Our target is a DUF4142 domain-containing protein from Sphingomonas.

Target sequence: MERMHALGAALAMVSASAGATLPTPPQAAATTQANAYIFHAGAGDVFEITSSMILLQKSQNPAVRSYATMLIDHHTQTTNLTLATAKSAGVMPPPPELSPQQKAQIGQLHAAPPAGIDRLYLAQQVPSHQQALAINGGYAQSGDVPALRQTAGSAVPIVTSHLQQAQQLLGTVR

Starting minibinder sequence: MTLKEKLRKKYDEYAKEGGSKLISLFVKIYDDFVKENDDKVTAEELQEFVEVMLEKYQEKKEKEKQ

This is the structural model for those sequences.
Amino acid sequence: MERMHALGAALAMVSASAGATLPTPPQAAATTQANAYIFHAGAGDVFEITSSMILLQKSQNPAVRSYATMLIDHHTQTTNLTLATAKSAGVMPPPPELSPQQKAQIGQLHAAPPAGIDRLYLAQQVPSHQQALAINGGYAQSGDVPALRQTAGSAVPIVTSHLQQAQQLLGTVR
Amino acid sequence: MTLKEKLRKKYDEYAKEGGSKLISLFVKIYDDFVKENDDKVTAEELQEFVEVMLEKYQEKKEKEKQ
């Protein structure tokens, strides 16, 4: 049984495989598949660092500025750890990119006057950290790469602390 | 020159002054960039800032191991 007509099918399968180069991993896979975890946890880190840079440009509130500085420092460290762990495990996902929703939130911060920036920023940080907690906690429990489960697990207490602090600060700002 | 090439060059210039932490240098570079662009910075440009900052962080960690 020669596969000469299967050569045509193989071309169709190769075309289908090439056409299956998806733009972004599904967010629903972020708690089980390493490439989705790295992409979506990474996108969250990029958002939290970029939003914090805008906060530091506009805010006069020392407590919120200190929180933003801490977020930049901590998320830089956790992102570098995750990427180093992925490289060692042979996982090569697409580079994380801000989602359309995250870009819109950055735009809101950029457009906002300094007078309202602290409340807007913290209101964005709460759901962002709730999502980060769900992704890291879920991947730590159900992820497919043991070393990345450990990395995700180490992020959980950090993200938990960030979320609690954002919630407290949000209660204090106008 | 690309934005990333400009950011790398600016970081290297400021790092020559010594004594400053990496995050502080990037916050300063960002502050200057915002002022130079009439307070208008896109989400894509902010993402490029983060990418260069992570690159310099990794380079610094590697030098500390030598």
């Amino acid at each position: 049984m020669e596969r000469m007509h299967a050569l045509g099918a193989a071309l169709a399968m190769v075309s289908a495989s090439a056409g299956a180069t998806l733009p972004t991993p599904p967010q629903a896979a972020a708690t089980t598949q390493a490439n989705a975890y790295i992409f979506h946890a990474g996108a969250g880190d990029v958002f939290e660092i970029t939003s914090s840079m805008i906060l530091l440009q506009k805010s006069q509130n020392p407590a919120v500025r200190s929180y933003a500085t801490m977020l930049i420092d901590h998320h830089t460290q956790t992102t570098n750890l995750t990427l180093a762990t992925a490289k060692s495990a042979g996982v090569m996902p697409p580079p994380p990119e801000l989602s359309p929703q995250q870009k819109a939130q950055i735009g809101q911060l950029h457009a906002a006057p300094p007078a309202g920036i602290d409340r807007l920023y913290l209101a964005q940080q709460v759901p962002s950290h709730q999502q980060a907690l769900a992704i890291n906690g879920g991947y730590a429990q159900s992820g497919d790469v043991p070393a990345l489960r450990q990395t995700a697990g180490s992020a959980v207490p950090i993200v938990t602390s960030h979320l609690q602090q954002a919630q407290q600060l949000l209660g204090t700002v106008r | 020159m690309t934005l990333k090439e400009k950011l790398r060059k600016k970081y290297d210039e400021y790092a020559k002054e010594g004594g400053s932490k990496l995050i502080s240098l990037f916050v300063k570079i960002y502050d200057d960039f915002v002022k130079e662009n009439d307070d208008k910075v896109t989400a894509e440009e902010l993402q490029e800032f983060v990418e260069v900052m992570l690159e310099k962080y990794q380079e610094k960690k590697e030098k500390e191991k030598q």

Every structure and binding verdict here is a computed prediction, with no experiment behind it.

## Mutant 1

We begin with Gln47→Asn, in the binder's third helix. The glutamine hydrogen-bonds to the backbone of target Pro96 and Leu98.

The predicted binding verdict: steady, so the starting design remains the current lead. Asparagine, one carbon shorter, only grazes target Val46, Pro96 and Glu97. Binder Glu44 also loses its salt bridge to target Lys103, but new packing against target Met53 and His110 may compensate.

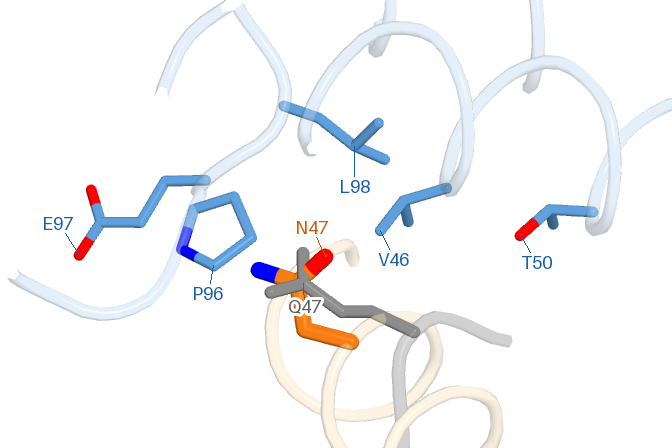
Gln47→Asn, with the old side chain gray, the new one orange, and target residues including Pro96, Glu97 and Leu98 blue. Here and below, any dashes link polar atoms that lie close in one sampled model; some don't hold up in repeat predictions, and the text doesn't count them.

## Mutant 2

Next comes Asp31→Ala + Leu54→Tyr. Asp31, in the second helix, brushes target Gln57, while Leu54, in the third, rests against target Thr76 and Thr79.

The resulting design is predicted to bind more loosely than the current lead. It has no reliable docked position. Tyrosine may be too bulky beside those threonines, though we cannot separate the substitutions.

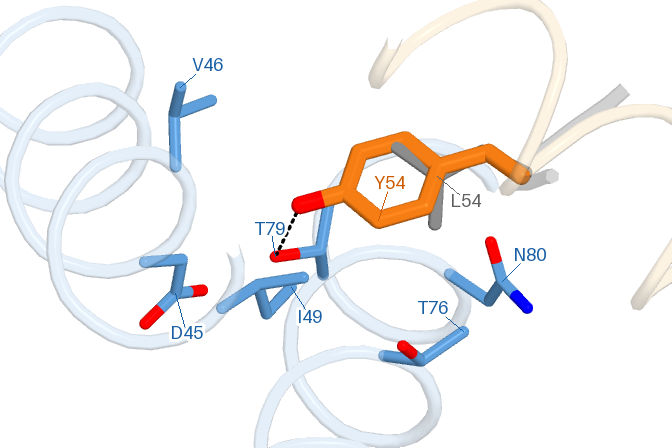
Leu54→Tyr beside target Ile49, Thr76, Thr79 and Asn80.

## Mutant 3

Now take Lys40→Arg + Ala43→Arg + Glu44→Arg. Lys40, in a binder loop, makes no lasting contact. On the third helix, Ala43 leans on target Lys103, and Glu44 forms a salt bridge with it.

This set is likely to be highly detrimental to predicted binding. No convincing complex forms. Placing positive charges beside a target lysine plausibly turns attraction into repulsion.

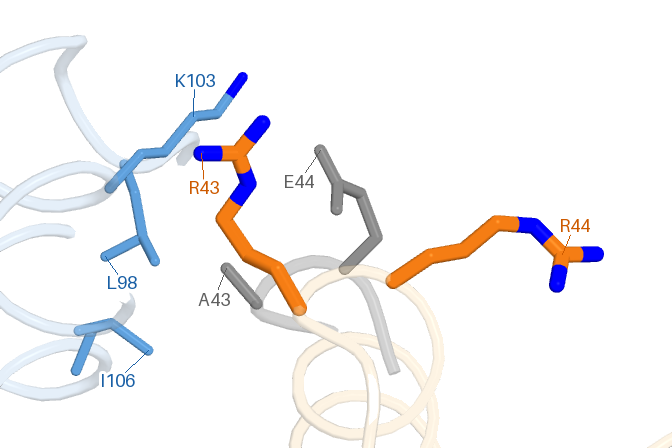
Ala43→Arg + Glu44→Arg near target Leu98, Lys103 and Ile106.

## Mutant 4

Glu44→Pro changes only the binder glutamate that pairs with target Lys103.

The computed verdict on binding: worsened. The binder's placement becomes uncertain. Proline cannot offer the lysine a negative charge, and it may also alter the backbone near the start of the helix.

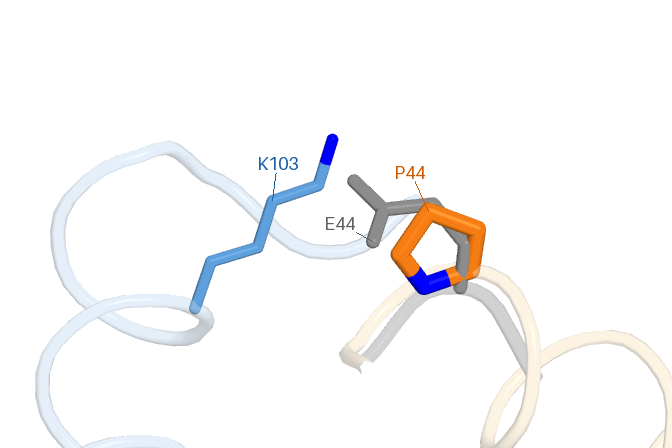
Glu44→Pro beside target Lys103, with the mutant laid onto the earlier design's pose.

## Mutant 5

Consider Phe26→Tyr + Val50→Thr. Phe26, in the second helix, has no stable partner on the target. Val50, in the third, sits against target Ile49.

This pair gives a tighter predicted binder, and it becomes the current lead. Tyr26 meets target Met53. Binder Thr50 contacts target Val46 and Ile49 and hydrogen-bonds to the target's own Thr50. Elsewhere, packing is gained at target Leu98 and Lys103 and lost at Leu56. Threonine probably suits this site because it keeps valine's branched shape while adding a hydroxyl, although either substitution could account for the gain.

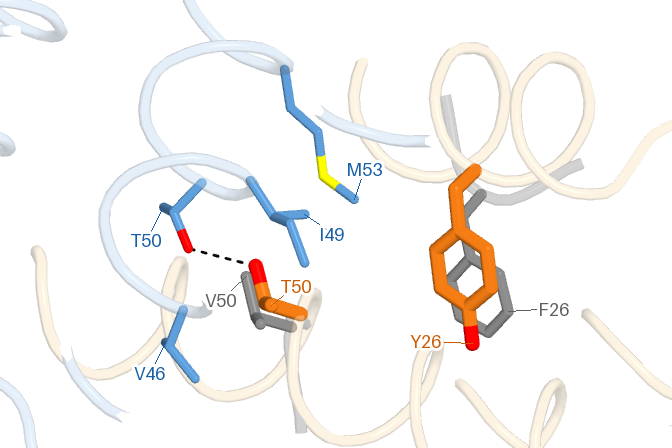
Phe26→Tyr + Val50→Thr near target Val46, Ile49, Thr50 and Met53, with the old binder laid onto the new pose.

## Mutant 6

From there we come to Thr2→Phe + Ile23→Met + Thr50→Asn. Thr2, in a loop, has no regular contact, while Ile23, in the second helix, lies against target Thr69, Ile72 and Asp73. Binder Thr50 makes the contacts we just saw.

The combination is expected to be strongly detrimental to binding. It yields no dependable pose. Both interface substitutions remove a side chain that branches next to the backbone, which may spoil the fit.

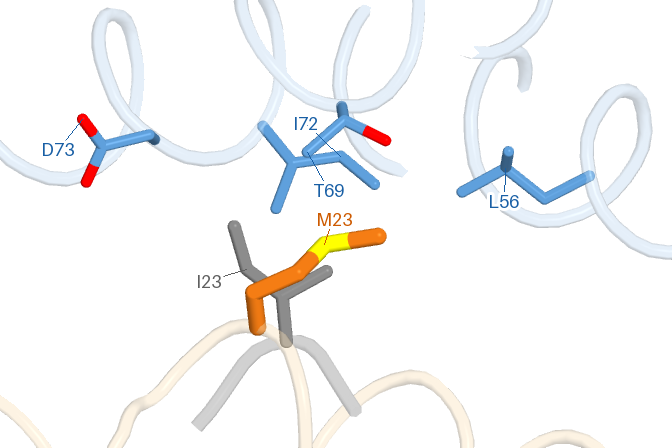
Ile23→Met among target Leu56, Thr69, Ile72 and Asp73.

## Mutant 7

Here we have Val41→Gln + Glu48→Tyr + Thr50→Tyr. Loop residue Val41 touches target His110, and Glu48, in the third helix, has no steady partner. Binder Thr50 engages target Val46, Ile49 and Thr50.

Predicted binding verdict: worsened. Gln41 only skims His110, and Tyr48 finds no partner. Tyr50 keeps the packing but loses the hydrogen bond, while binder Glu44 and Gln47 lose contacts with target Lys103 and Leu98. The larger ring may nudge the helix out of place.

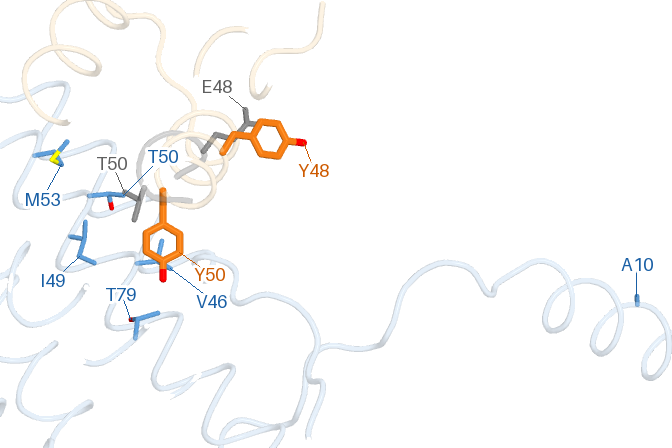
Glu48→Tyr + Thr50→Tyr, with target Val46, Ile49, Thr50 and Met53.

## Mutant 8

Glu44→Gln puts a neutral amide of similar size in place of the acid that rests against target Lys103 and pairs with its charge.

The result is modelled as a far looser binder than the current lead. No trustworthy pose emerges. Since the shape hardly changes, charge is the likely cause, although mutant 1 kept the glutamate and tolerated losing the bridge itself.

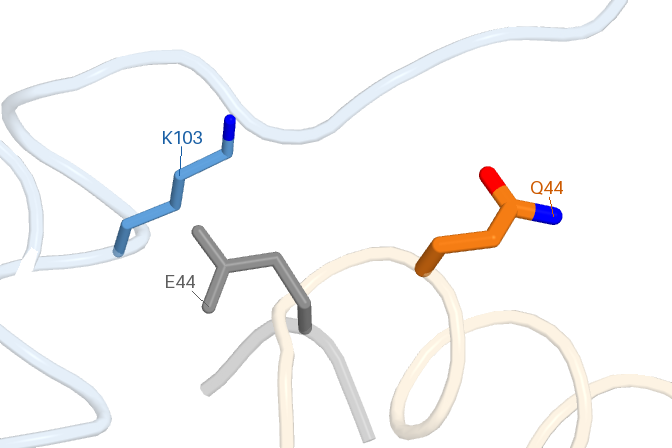
Glu44→Gln next to target Lys103.

## Mutant 9

Farther along the third helix is Gln58→His. The glutamine makes only glancing contact with target Asn80 and Leu83.

This substitution is predicted to be highly beneficial for binding, and it joins Tyr26 and Thr50 in the current lead. His58 hydrogen-bonds to target Asn80, and binder Tyr26 gains contacts with target Ile49 and Ile72. The rigid ring may present its bonding group more precisely than a flexible glutamine, helping the whole binder settle.

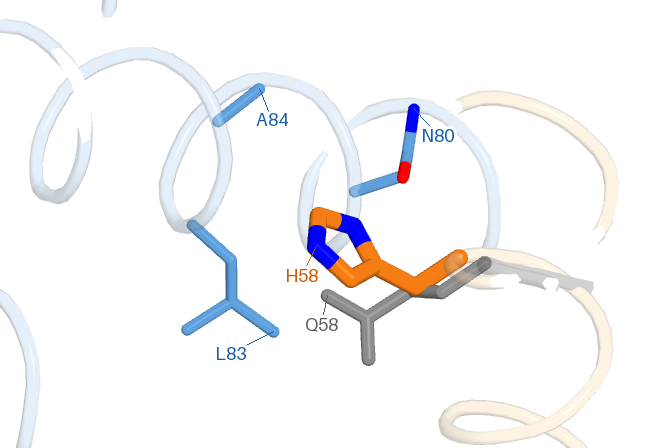
Gln58→His beside target Asn80, Leu83 and Ala84.

## Mutant 10

With Leu46→Asn, we turn to a third-helix residue nestled among target Ile54, Ile106 and His110.

The verdict on computed binding: much worsened. The binder no longer finds a clear position. Asparagine is close to leucine in size but polar, so it probably pays to shed water while offering these largely hydrophobic neighbours little.

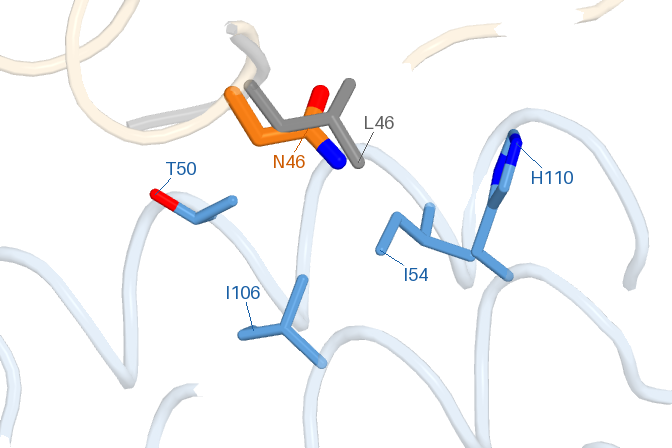
Leu46→Asn among target Ile54, Ile106 and His110, with the mutant laid onto the earlier pose.

## Mutant 11

Next is Tyr26→Phe + Val41→Ile + His58→Gln. Tyr26 contacts target Ile49, Met53 and Ile72, Val41 meets target His110, and His58 bonds to target Asn80.

Together they make a much looser predicted binder than the current lead. The pose shifts, leaving Phe26 and Gln58 with only faint contacts. Ile41 still touches His110 and adds a backbone hydrogen bond, but neighbouring binder residues lose packing. Giving up the tyrosine and histidine contacts probably outweighs that bond.

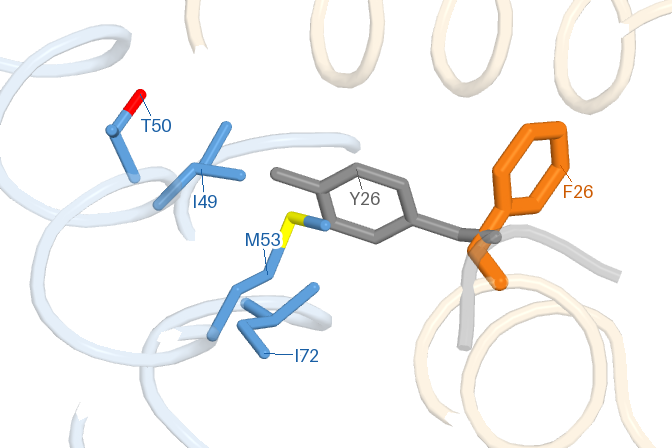
Tyr26→Phe near target Ile49, Met53 and Ile72.

## Mutant 12

Tyr26→Phe + Asp31→Phe + Thr50→Val restores two starting residues and replaces an aspartate that lightly touches target Gln57. Tyr26 lies on target Ile49, Met53 and Ile72, and binder Thr50 bonds to target Thr50.

We expect this set to be very detrimental to binding. Phe31 settles against target Leu56 and Gln57, but Phe26 disengages, and Val50 packs without a hydrogen bond. That suggests the lost hydroxyls matter, though Phe31 may share the blame.

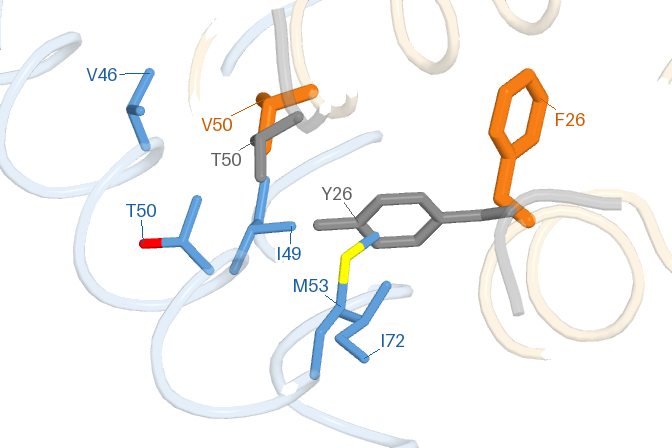
Tyr26→Phe + Thr50→Val, with target Val46, Ile49, Thr50, Met53 and Ile72.

## Mutant 13

Met53→Gln + Tyr57→Ser + Glu62→Tyr all fall in the third helix. Binder Met53 grazes target Ile49, Ile72 and Thr76, Tyr57 covers target Thr76, Gln77 and Asn80, and Glu62 has no lasting contact.

Modelled binding verdict: greatly worsened. Gln53 hydrogen-bonds to target Thr76 and Ser57 to target Asn80, while Tyr62 hardly engages. The pose moves, and binder His58 loses its own bond to Asn80. New hydrogen bonds apparently cannot replace the ring's packing and the arrangement around it.

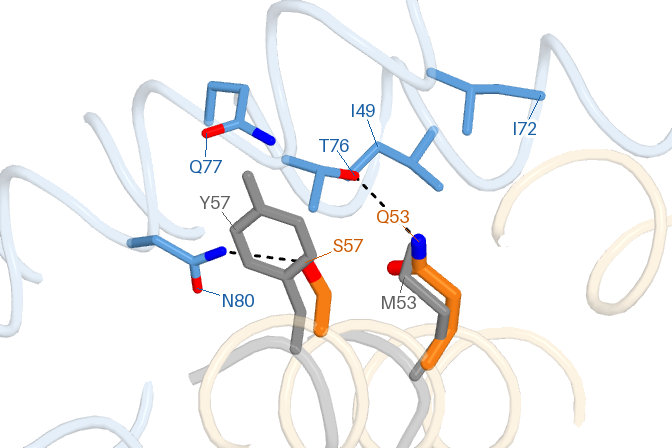
Met53→Gln + Tyr57→Ser near target Thr76, Gln77 and Asn80.

## Mutant 14

His58→Val puts a small hydrophobic side chain where the binder hydrogen-bonds to target Asn80.

This mutant is predicted to hold the target more loosely than the current lead. Valine still contacts Asn80 but has no polar group, which supports the idea that histidine's hydrogen bond contributes beyond simple contact.

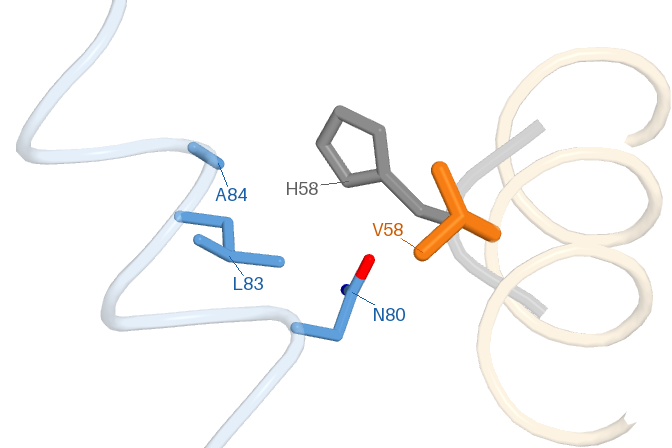
His58→Val beside target Asn80, Leu83 and Ala84.

## Mutant 15

Now consider Glu44→Asp + Leu46→Phe. Glu44 pairs with target Lys103, and Leu46 sits among target Ile54, Ile106 and His110.

The pair is likely to be severely detrimental to predicted binding. No well-defined complex appears, even though charge and hydrophobicity are preserved. Aspartate may be too short, phenylalanine too large, or both.

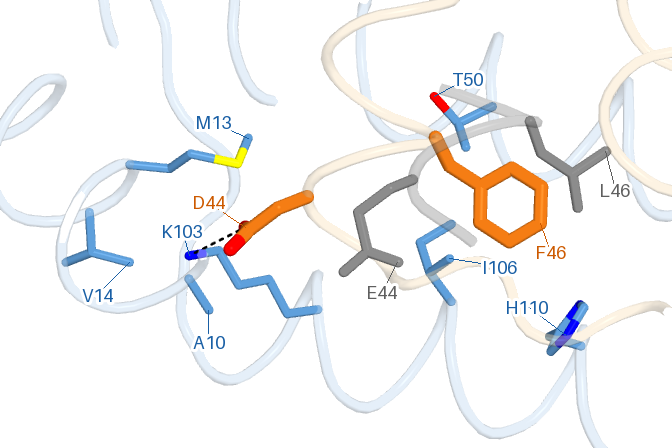
Glu44→Asp + Leu46→Phe, with target Thr50, Lys103, Ile106 and His110.

## Mutant 16

Tyr57→Arg replaces the binder ring lying across target Thr76, Gln77 and Asn80.

The predicted verdict: binding is far worse. We get no reliable placement. A flexible, charged chain probably cannot reproduce the broad, flat face that tyrosine lays against this target helix.

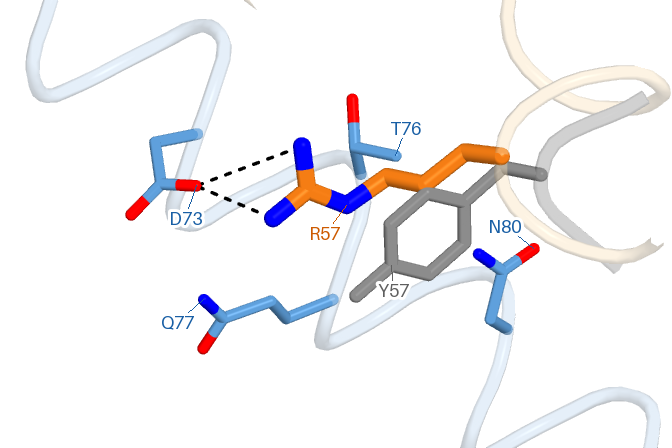
Tyr57→Arg near target Asp73, Thr76, Gln77 and Asn80.

## Mutant 17

Back on the second helix, Asp31→Tyr changes a residue that only just reaches target Gln57.

The resulting binder is computed to be far looser than the current lead. Its docking is unresolved, and the aspartate's slight contact does not explain so large a loss.

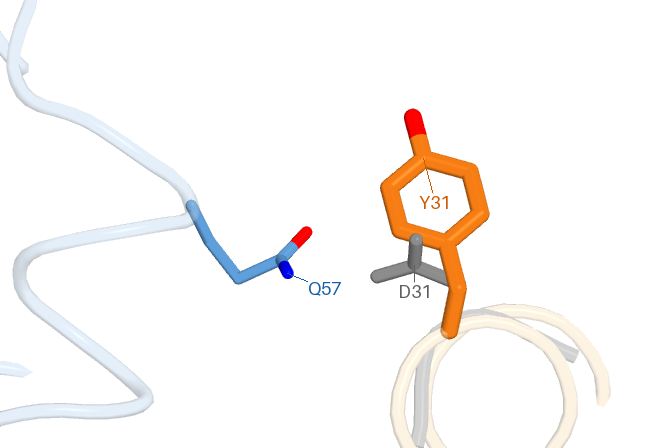
Asp31→Tyr beside target Gln57, with the mutant laid onto the earlier pose.

## Mutant 18

Take Val27→Ala + Thr50→Leu. Val27, in the second helix, rests on target Met53. Binder Thr50 fits against target Val46 and Ile49 and bonds to target Thr50.

These substitutions are expected to be sharply detrimental to binding. No credible pose remains. Alanine may leave a gap, while leucine adds bulk and removes a hydroxyl, but we cannot apportion the effect.

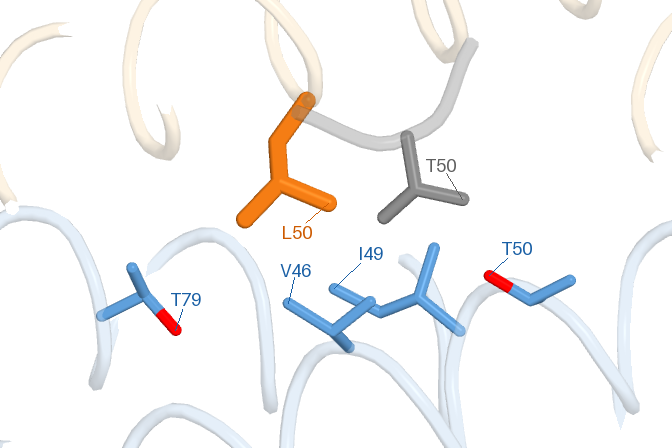
Thr50→Leu among target Val46, Ile49, Thr50 and Thr79.

## Mutant 19

Ile23→Val + Tyr30→Phe + Val34→Leu all lie along the second helix. Ile23 contacts target Ile72 and Asp73, Tyr30 contacts target Met53 and Gln57, and Val34 currently has no steady partner.

Predicted binding verdict: greatly improved, making this the current lead. Val23 meets target Thr69 and Ile72, Phe30 adds target Ile54 to the ring's contacts, and Leu34 reaches target Gln57. Binder Leu22 and Phe49 pick up target Thr76 and Met53, respectively. A better overall hydrophobic fit seems to outweigh binder Tyr26 leaving target Ile49 and binder Glu51 approaching the like-charged target Glu97. No single substitution can take the credit.

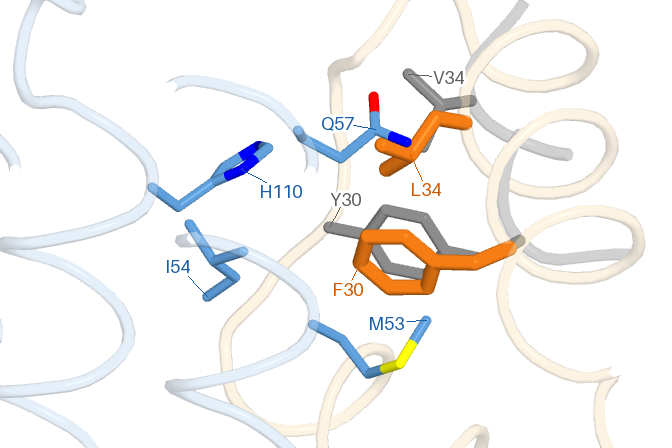
Tyr30→Phe + Val34→Leu near target Met53, Ile54, Gln57 and His110.

## What this target wants

Mutant 19 is our best design overall, with a confidently modelled interface and far better predicted binding than the start. It carries Ile23→Val + Phe26→Tyr + Tyr30→Phe + Val34→Leu + Val50→Thr + Gln58→His.

Final sequence: MTLKEKLRKKYDEYAKEGGSKLVSLYVKIFDDFLKENDDKVTAEELQEFTEVMLEKYHEKKEKEKQ

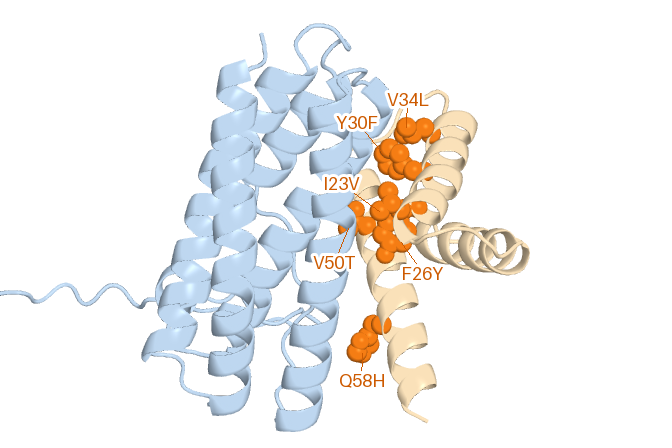
The final complex, with the target pale blue, the binder pale orange and the side chains that differ from the start as orange spheres.

The predictions favor a hydrophobic face on the binder's second helix, with Val23, Tyr26, Phe30 and Leu34 covering target Ile72, Met53, Ile54 and Gln57. They also favor keeping binder Asp31, which ends up hydrogen-bonded to that glutamine.

On the third helix, they favor glutamate at 44 facing target Lys103, leucine at 46 against target Ile106 and His110, and a compact threonine at 50 that both packs and bonds to target Thr50. Around target Asn80, they favor a broad aromatic ring at 57 and a hydrogen-bonding histidine at 58. Single substitutions support the choices at binder positions 31, 44, 46, 57 and 58, while the rest come from combinations.

Finally, the predictions argue against removing the charge at 44, making 46 polar, enlarging 31 or 50, or giving up the rings at 57 and 58. An added hydrogen bond seems most useful when the packing around it stays intact.